# Residue replacements in a minibinder against RimM

The target was the bacterial ribosome maturation factor RimM.

Target sequence: MVLGDMAEDFHYSADEYLLLGKITKAHGMRGEVKVFLYSGQPENIRSYKELFLIDRQGELFGPLAVLRSRDQAKLAIVQFASVTDRNQAEEIEGRGVLLAKTDLPEIPEDEYYWHQYIGKAVVDVTGKNLGRVAQIFRTGLQDVLVIKGIDADEEILIPVTREIIVGETAGELTVDPPPGLLELNSGS

Starting binder sequence: SERDRLEAEVEALLTLMIGFLEVIYKETGDQKIKALIERVKKVKLKVKDYTLKGLQRSLPAMETVFNAMVDRMIEKDPKLLKPAEDFFAAQ

Predicted starting complex, target first:
């Protein structure tokens, strides 16, 4: 099977580890790496404090402390504490990324809190009406307002963060999106 | 400089987004996707004019929107999963 071929490149104890993905390429000059995340993984890398690496010979490396990570869809850009320049990042390209099963995260408790936004009108800081919150969509550990615009076919995606959602009343949210964000949405 | 580094990061993200959307357009023929590609290209041309603070705000927000966009497109049309995975695996 095609997916099995990717998993079969790494020999590790499946009783102890989950294979989350594979390091594809160094990213930038400061030691970050791109990680391709396999389908069906329980959580994205940004939830974890420590990960392990596995090479094609079955040699296990780690734990490696994760200083930060961010997702770009099926890619994660990860900074490990022990990998600080591009040469070091290039040395680990192609390794599998493992999570110890004892480190699986617990489910977040505050999901109910976000449903209070559904139905509110959304305006920007200039008073422009963007529409109404139709749903809250979760992607990984991130939450996104799905705003139904004035046109029924228009959707506007806004991250649920305190930096962007700057005001709230019973019926209304006020947003301050950064440059370029609204233009990326399909609301034309 | 830090501004130049972040500009490069935002431009790289928008390039990735365009590449993904081109795959989706190829698979669907959806003219809304083609229009979105053109809007993302226009945003990319303006990134050079962003301030340092603008770039600091834009990068994580754009990453979040892109993540949601990909997940929502696949949820609405599961046939897109394989082309999307193939695209990202090659990056």
């Amino acid at each position: 099977m095609v997916l099995g071929d990717m998993a079969e490149d790494f020999h590790y104890s499946a009783d102890e580890y989950l294979l989350l993905g594979k390091i594809t390429k160094a990213h930038g000059m400061r030691g970050e790496v791109k990680v391709f995340l396999y389908s069906g993984q329980p959580e994205n890398i940004r939830s974890y404090k420590e990960l392990f690496l596995i090479d094609r010979q079955g040699e296990l490396f780690g734990p490696l402390a994760v200083l930060r990570s961010r997702d770009q869809a099926k890619l994660a850009i990860v900074q490990f504490a022990s990998v600080t320049d591009r040469n070091q990042a290039e040395e680990i390209e192609g390794r599998g990324v493992l999570l110890a099963k004892t480190d699986l995260p617990e489910i977040p408790e505050d999901e109910y809190y976000w449903h209070q936004y559904i139905g509110k009108a959304v305006v920007d800081v200039t008073g422009k009406n963007l529409g109404r919150v139709a749903q809250i969509f979760r992607t990984g550990l991130q939450d996104v307002l799905v705003i139904k615009g004035i046109d029924a076919d228009e959707e506007i995606l806004i991250p649920v963060t305190r930096e962007i959602i700057v005001g709230e009343t019973a019926g209304e949210l006020t947003v301050d999106p950064p440059p370029g964000l609204l233009e990326l949405n399909s609301g034309s | 400089s830090e501004r130049d580094r972040l500009e490069a990061e935002v431009e790289a993200l928008l390039t990735l987004m365009i590449g993904f959307l081109e795959v989706i357009y190829k698979e669907t023929g959806d003219q809304k996707i083609k229009a979105l590609i053109e809007r993302v290209k226009k945003v990319k041309l303006k990134v050079k004019d962003y301030t340092l603070k603008g770039l600091q705000r834009s990068l994580p927000a754009m990453e979040t929107v892109f993540n949601a966009m990909v997940d929502r497109m696949i949820e609405k049309d599961p046939k897109l999963l394989k082309p999307a995975e193939d695209f990202f695996a090659a990056q």

All structures described here, and every gain, loss or lack of change, were computed rather than measured.

1. L13T/A68Y gave a predicted loss against the starting design, the first incumbent. In binder helix 3, A68 had rested against target F137 and V144. The tyrosine kept F137 and reached T139, V146 and L157, but left V144, and the binder shifted on the target. In helix 1, T13 gave up the leucine's contact with target Q72. The ring may have been too large for this strand surface, although either replacement could have been responsible.

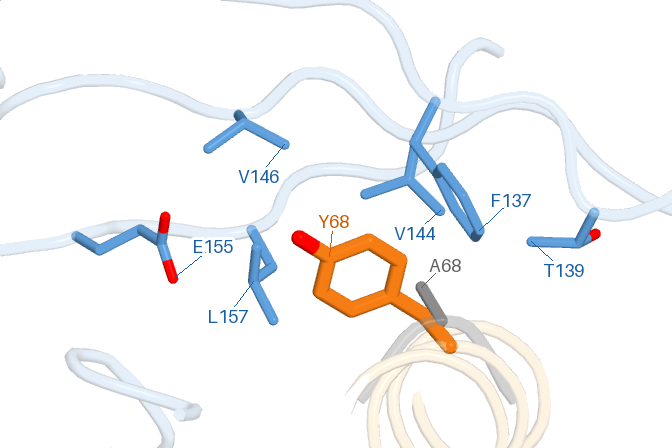
Binder replacement A68Y is shown with the old side chain gray, the new one orange, and target residues, including F137, V144, V146 and L157, blue. The close-ups each come from a single predicted structure, whose polar contacts are dashed; a bond that most other predictions lack is treated as absent in the text.

2. Predicted affinity was lower with S58W/A89I. In binder helix 3, W58 hydrogen-bonded to the backbone of target P179, as the serine had, and in helix 4, I89 took over the alanine's contact with target F36. Elsewhere, binder L14 lost target L184 while binder M62 gained target L181. These mixed changes offered no clear explanation.

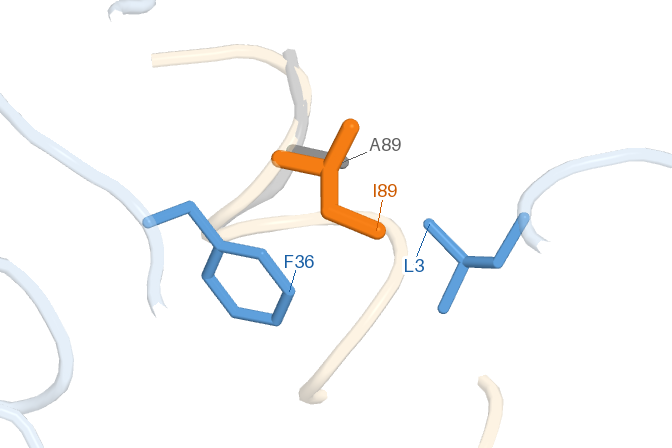
Binder replacement A89I is shown with target L3 and F36.

3. A68L/E75Q left predicted affinity about the same and was not retained. Binder L68 preserved the contacts with target F137 and V144 and added L157, with a shift in pose. Binder E75 had only grazed target F137, whereas Q75 hydrogen-bonded to the backbone of target M1. The hydrophobic strand surface appeared to accept leucine, though the added contacts brought no net benefit.

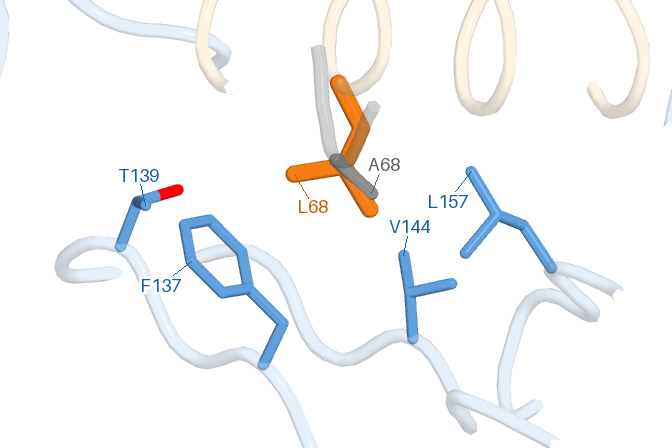
Binder replacement A68L is shown with target F137, T139, V144 and L157.

4. M17W/R39N was predicted to impair binding. In binder helix 1, W17 lay against target L184, as the methionine had. In helix 2, R39 had hydrogen-bonded to the backbone of target E183 and N185, but the shorter asparagine made only glancing contact with that segment. Hydrogen bonds from binder helix 3 to target Q142 and T139 also disappeared, so the cost may have been spread over both sites.

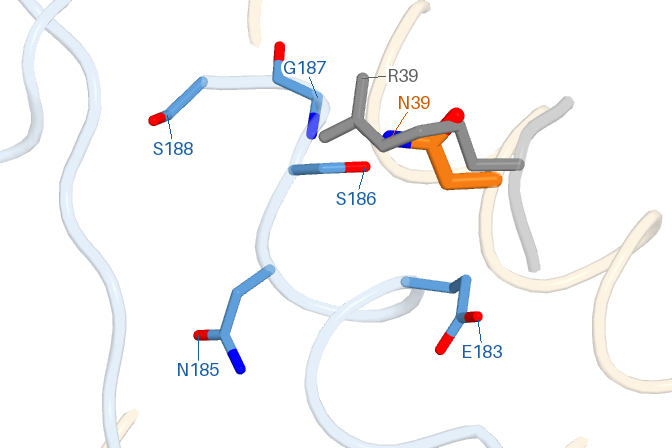
Binder replacement R39N is shown with target E183, N185, S186 and G187.

5. R5W/R39V produced a predicted loss. W5, in binder helix 1, stayed against target R30 and removed a close pairing of positive charges, ordinarily a favorable change. Binder V39 touched target L184, but its side chain could not replace the arginine's hydrogen bonds to the backbone. Their removal, together with a lost salt bridge between binder K76 and target E155, may have outweighed any relief of repulsion.

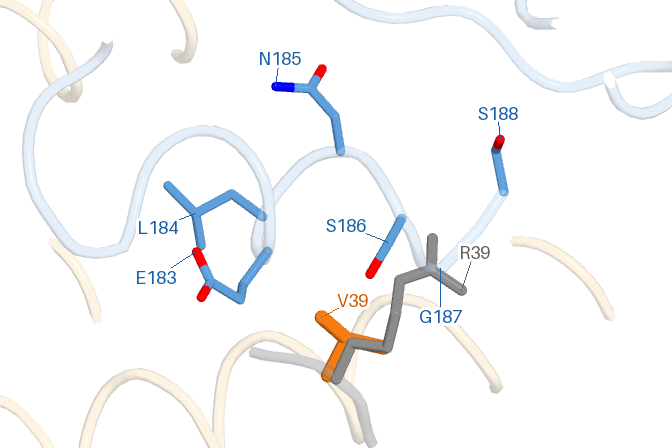
Binder replacement R39V is shown with target E183, L184, N185 and S186.

6. With K32Q/V43F, both in binder helix 2, predicted affinity was much lower. Position 32 made only marginal contact before and after. Binder V43 had sat against target E183 and L184, whereas the phenylalanine lay against P179 and G180 instead, and binder F66 and N67 lost contacts as well. A ring too bulky for the valine's place beside the target helix was a plausible cause, though V43F was not tested alone.

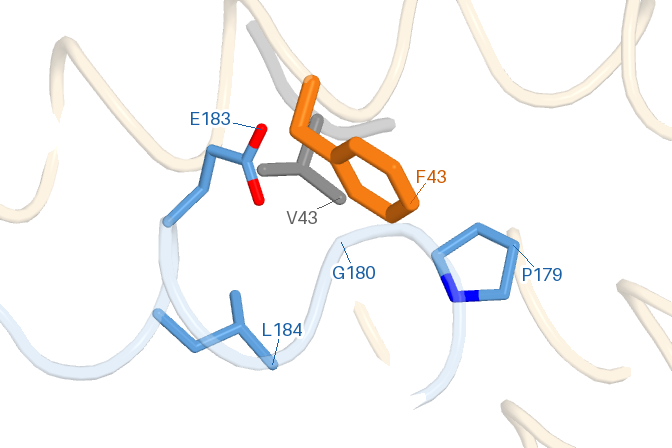
Binder replacement V43F is shown with target P179, G180, E183 and L184.

7. R57N/A68L was predicted to be roughly neutral, and the starting design remained the incumbent. In binder helix 3, N57 still touched target P178 but lacked the arginine's salt bridge to E163 and hydrogen bond to the D176 backbone. Binder L68 again added target L157, and the pose again shifted. Either the arginine's polar contacts mattered little or the leucine compensated for them.

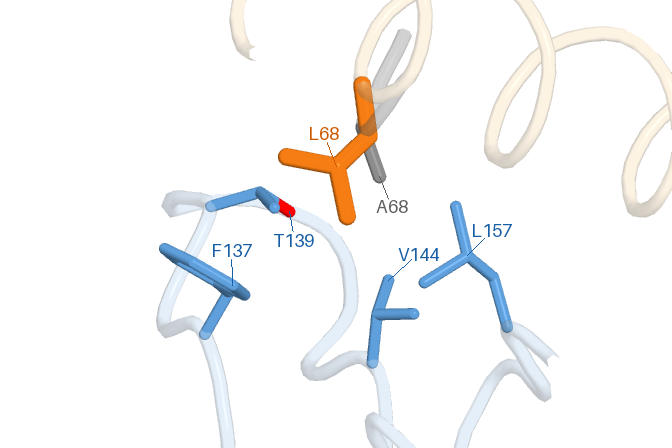
Binder replacement A68L is shown beside target F137, T139, V144 and L157.

8. E7L/T64I gave a predicted gain and became the incumbent. In binder helix 3, I64 gave up the threonine's hydrogen bond to target Q142 but stayed against Q142 and P159. Isoleucine is branched like threonine and has a wholly nonpolar side chain, which may have better suited the proline ring. Position 7, in helix 1, had no lasting target contact in either form, although an effect within the binder could not be excluded. The hydrogen bond from binder E9 to target H27 was lost, suggesting that it was dispensable.

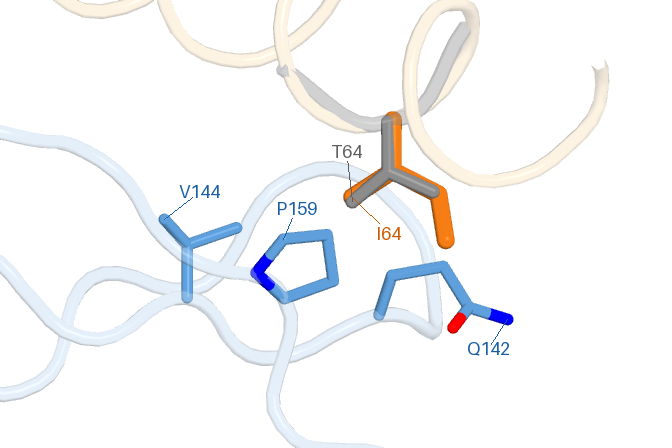
Binder replacement T64I is shown with target Q142, V144 and P159.

9. Adding R39M/V65A to the new incumbent lowered predicted affinity. V65, in binder helix 3, had nestled among target L157, P159, L181 and N185, and alanine scarcely reached the two leucines. Binder M39 touched target E183 without the arginine's hydrogen bonds, which in this incumbent went to the E183 and S186 backbone. Both an underfilled hydrophobic site and the missing bonds could have contributed.

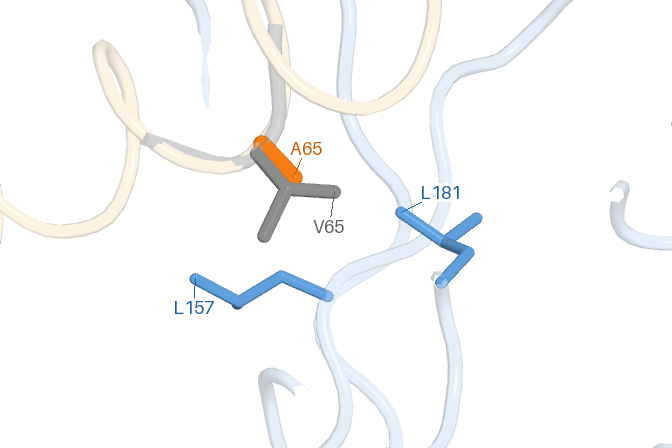
Binder replacement V65A is shown with target L157 and L181, with the old binder laid onto the new pose.

10. R39A/V65G led to a large predicted loss. Binder A39 only brushed target E183, and binder G65 had no persistent target contact. The steeper decline than in variant 9 was consistent with progressively emptying the site between target L157 and L181. Glycine also tends to destabilize helices, and the shorter side chain at binder position 39 may have added to the cost.

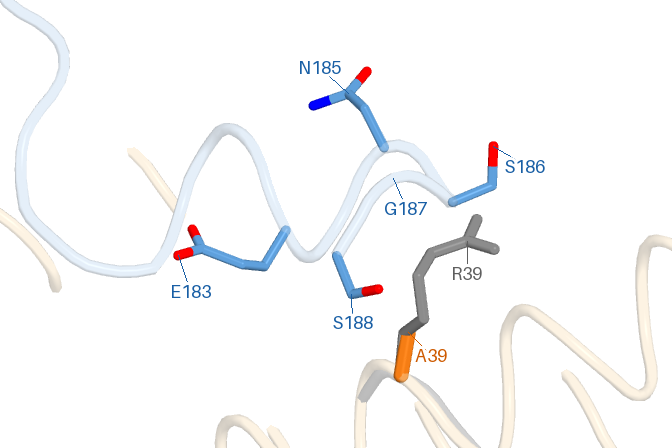
Binder replacement R39A is shown with target E183, N185 and S186.

11. V43W/A68E was predicted to impair binding severely. In the incumbent, binder V43 contacted target E183 and L184, and binder A68 contacted target F137, T139 and V144. The variant could not be placed reliably on the target, so its contacts were unknown. By inference, tryptophan repeated the crowding suspected at position 43 in variant 6, while glutamate brought a charge to a largely nonpolar surface.

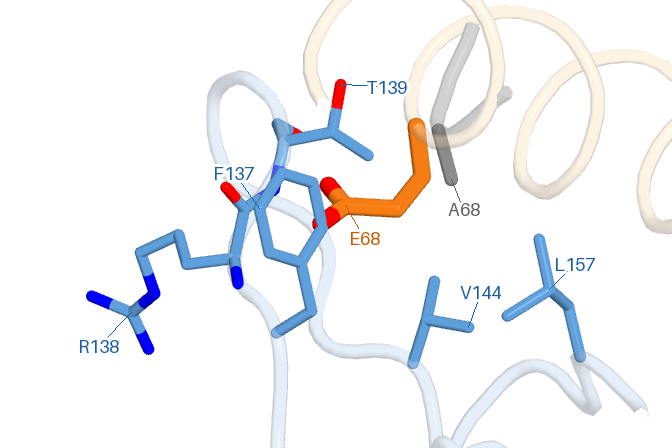
Binder replacement A68E is shown with target F137, T139, V144 and L157, with the variant laid onto the earlier design's pose.

12. L36W/Y50E made little difference to predicted affinity and was not carried forward. In binder helix 2, L36 had hardly reached target L184, whereas W36 hydrogen-bonded to its backbone and lay against N185 and S186. In a binder loop, E50 kept the tyrosine's contact with target P179 but lost its hydrogen bond to the G180 backbone. Binder R39 also lost its bond to target E183, so the changes may have offset one another.

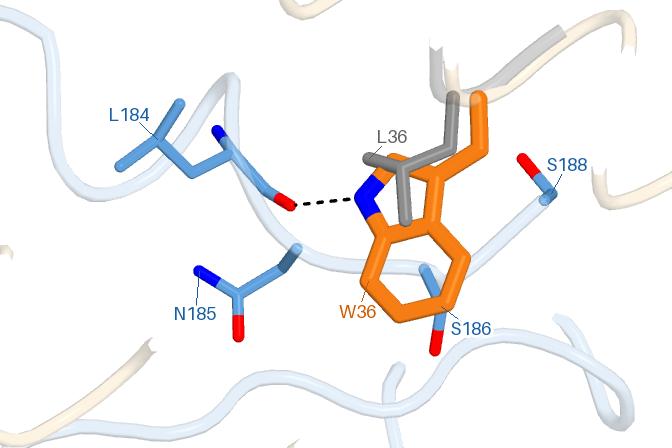
Binder replacement L36W is shown with target L184, N185 and S186.

13. Predicted affinity was lower for L36F/R57I. Binder F36 gained contact with target L184 and N185, while binder I57 kept target P178 but lost the hydrogen bond to the D176 backbone. That bond had also been absent from the neutral variant 7, so its removal was an incomplete explanation. A nonpolar side chain may have suited the surroundings of target E163 and D176 less well than arginine or asparagine.

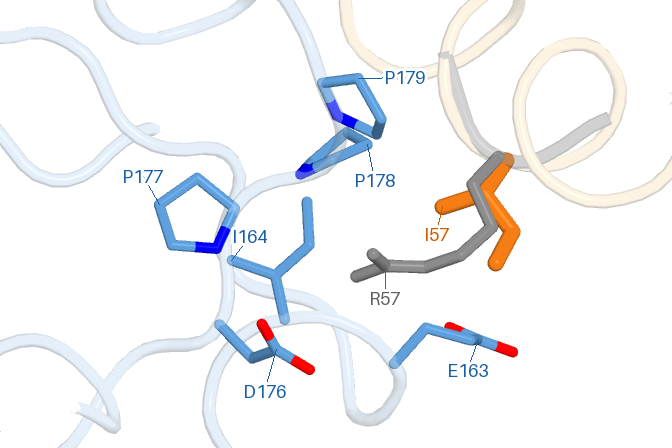
Binder replacement R57I is shown with target E163, I164, D176 and P178.

14. R39S/F88L was predicted to improve binding, and both replacements joined E7L/T64I in the incumbent. Binder S39 lost the hydrogen bond to target S186 but kept the one to the E183 backbone, which asparagine, valine, methionine and alanine had not made. Nearby, binder L36 settled against target L184. A small hydroxyl side chain may have allowed a closer fit while preserving the bond. Position 88, in binder helix 4, had no stable target contact in the previous incumbent or this variant, but an indirect contribution remained possible.

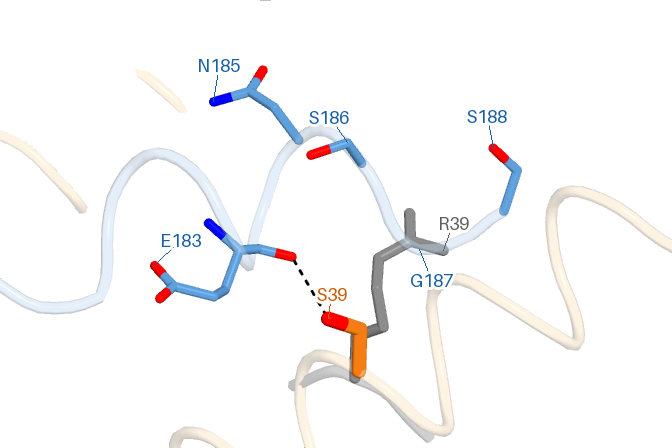
Binder replacement R39S is shown with target E183, N185 and S186.

15. R57F/R72E, both in binder helix 3, gave a large predicted loss. F57 spread over target E163, I164, P177 and P178 but lost the hydrogen bond to D176. Binder R72 had stretched across target F137, V146 and L157 and formed a salt bridge with E155. Glutamate kept only the F137 contact and placed a negative charge near E155, while binder A68 lost contact with target F137. The charge reversal was a likely contributor, although it was not separated from R57F.

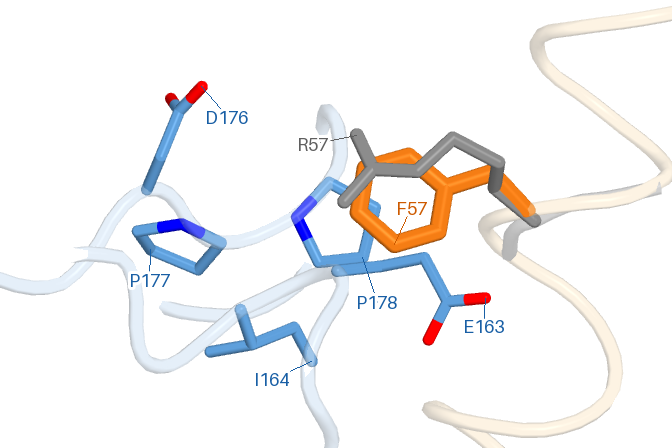
Binder replacement R57F is shown with target E163, I164, D176, P177 and P178, with the old binder laid onto the new pose.

The best design overall was variant 14, carrying E7L/R39S/T64I/F88L. Its predicted affinity was higher than that of the starting design, and its interface was modelled with confidence.

Final binder sequence: SERDRLLAEVEALLTLMIGFLEVIYKETGDQKIKALIESVKKVKLKVKDYTLKGLQRSLPAMEIVFNAMVDRMIEKDPKLLKPAEDFLAAQ

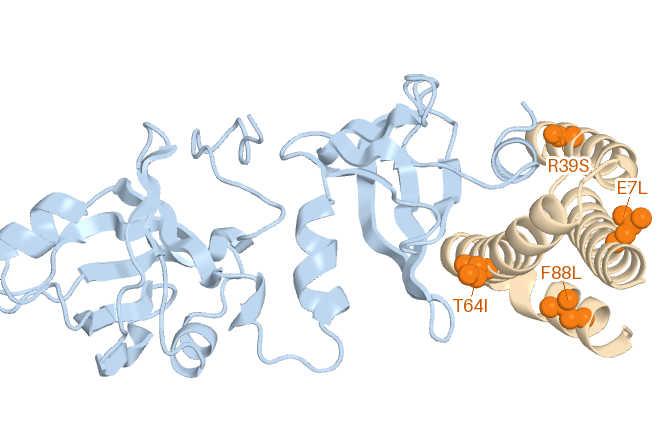
The final complex is shown with the target pale blue, the binder pale orange, and side chains that differ from the start as orange spheres.

The predictions favored a binder that covered two adjoining surfaces: the target strands bearing F137, V144, V146, L157 and P159, and the target loop and helix from P178 to N185. Starting contacts nearer the target's N-terminus, such as those with H27, R30 and F36, were absent from the final interface. Because replacements were always paired, the preferences at single positions remained inferences.

Against the strands, the favored binder had branched nonpolar side chains at I64 and V65, alanine at 68 with leucine tolerated, and a long, positive R72 that joined binder K76 in pairing with target E155. On the second surface, binder L14, M17, L36, V40, V43 and M62 surrounded target L184 with hydrophobic side chains, while binder S39, Y50, R57 and S58 hydrogen-bonded to the target backbone. The predictions argued against aromatic bulk at binder position 43, a smaller residue at 65, tyrosine or glutamate at 68, a negative charge at 72, nonpolar residues at 57, and side chains at 39 that made no hydrogen bond to the target backbone.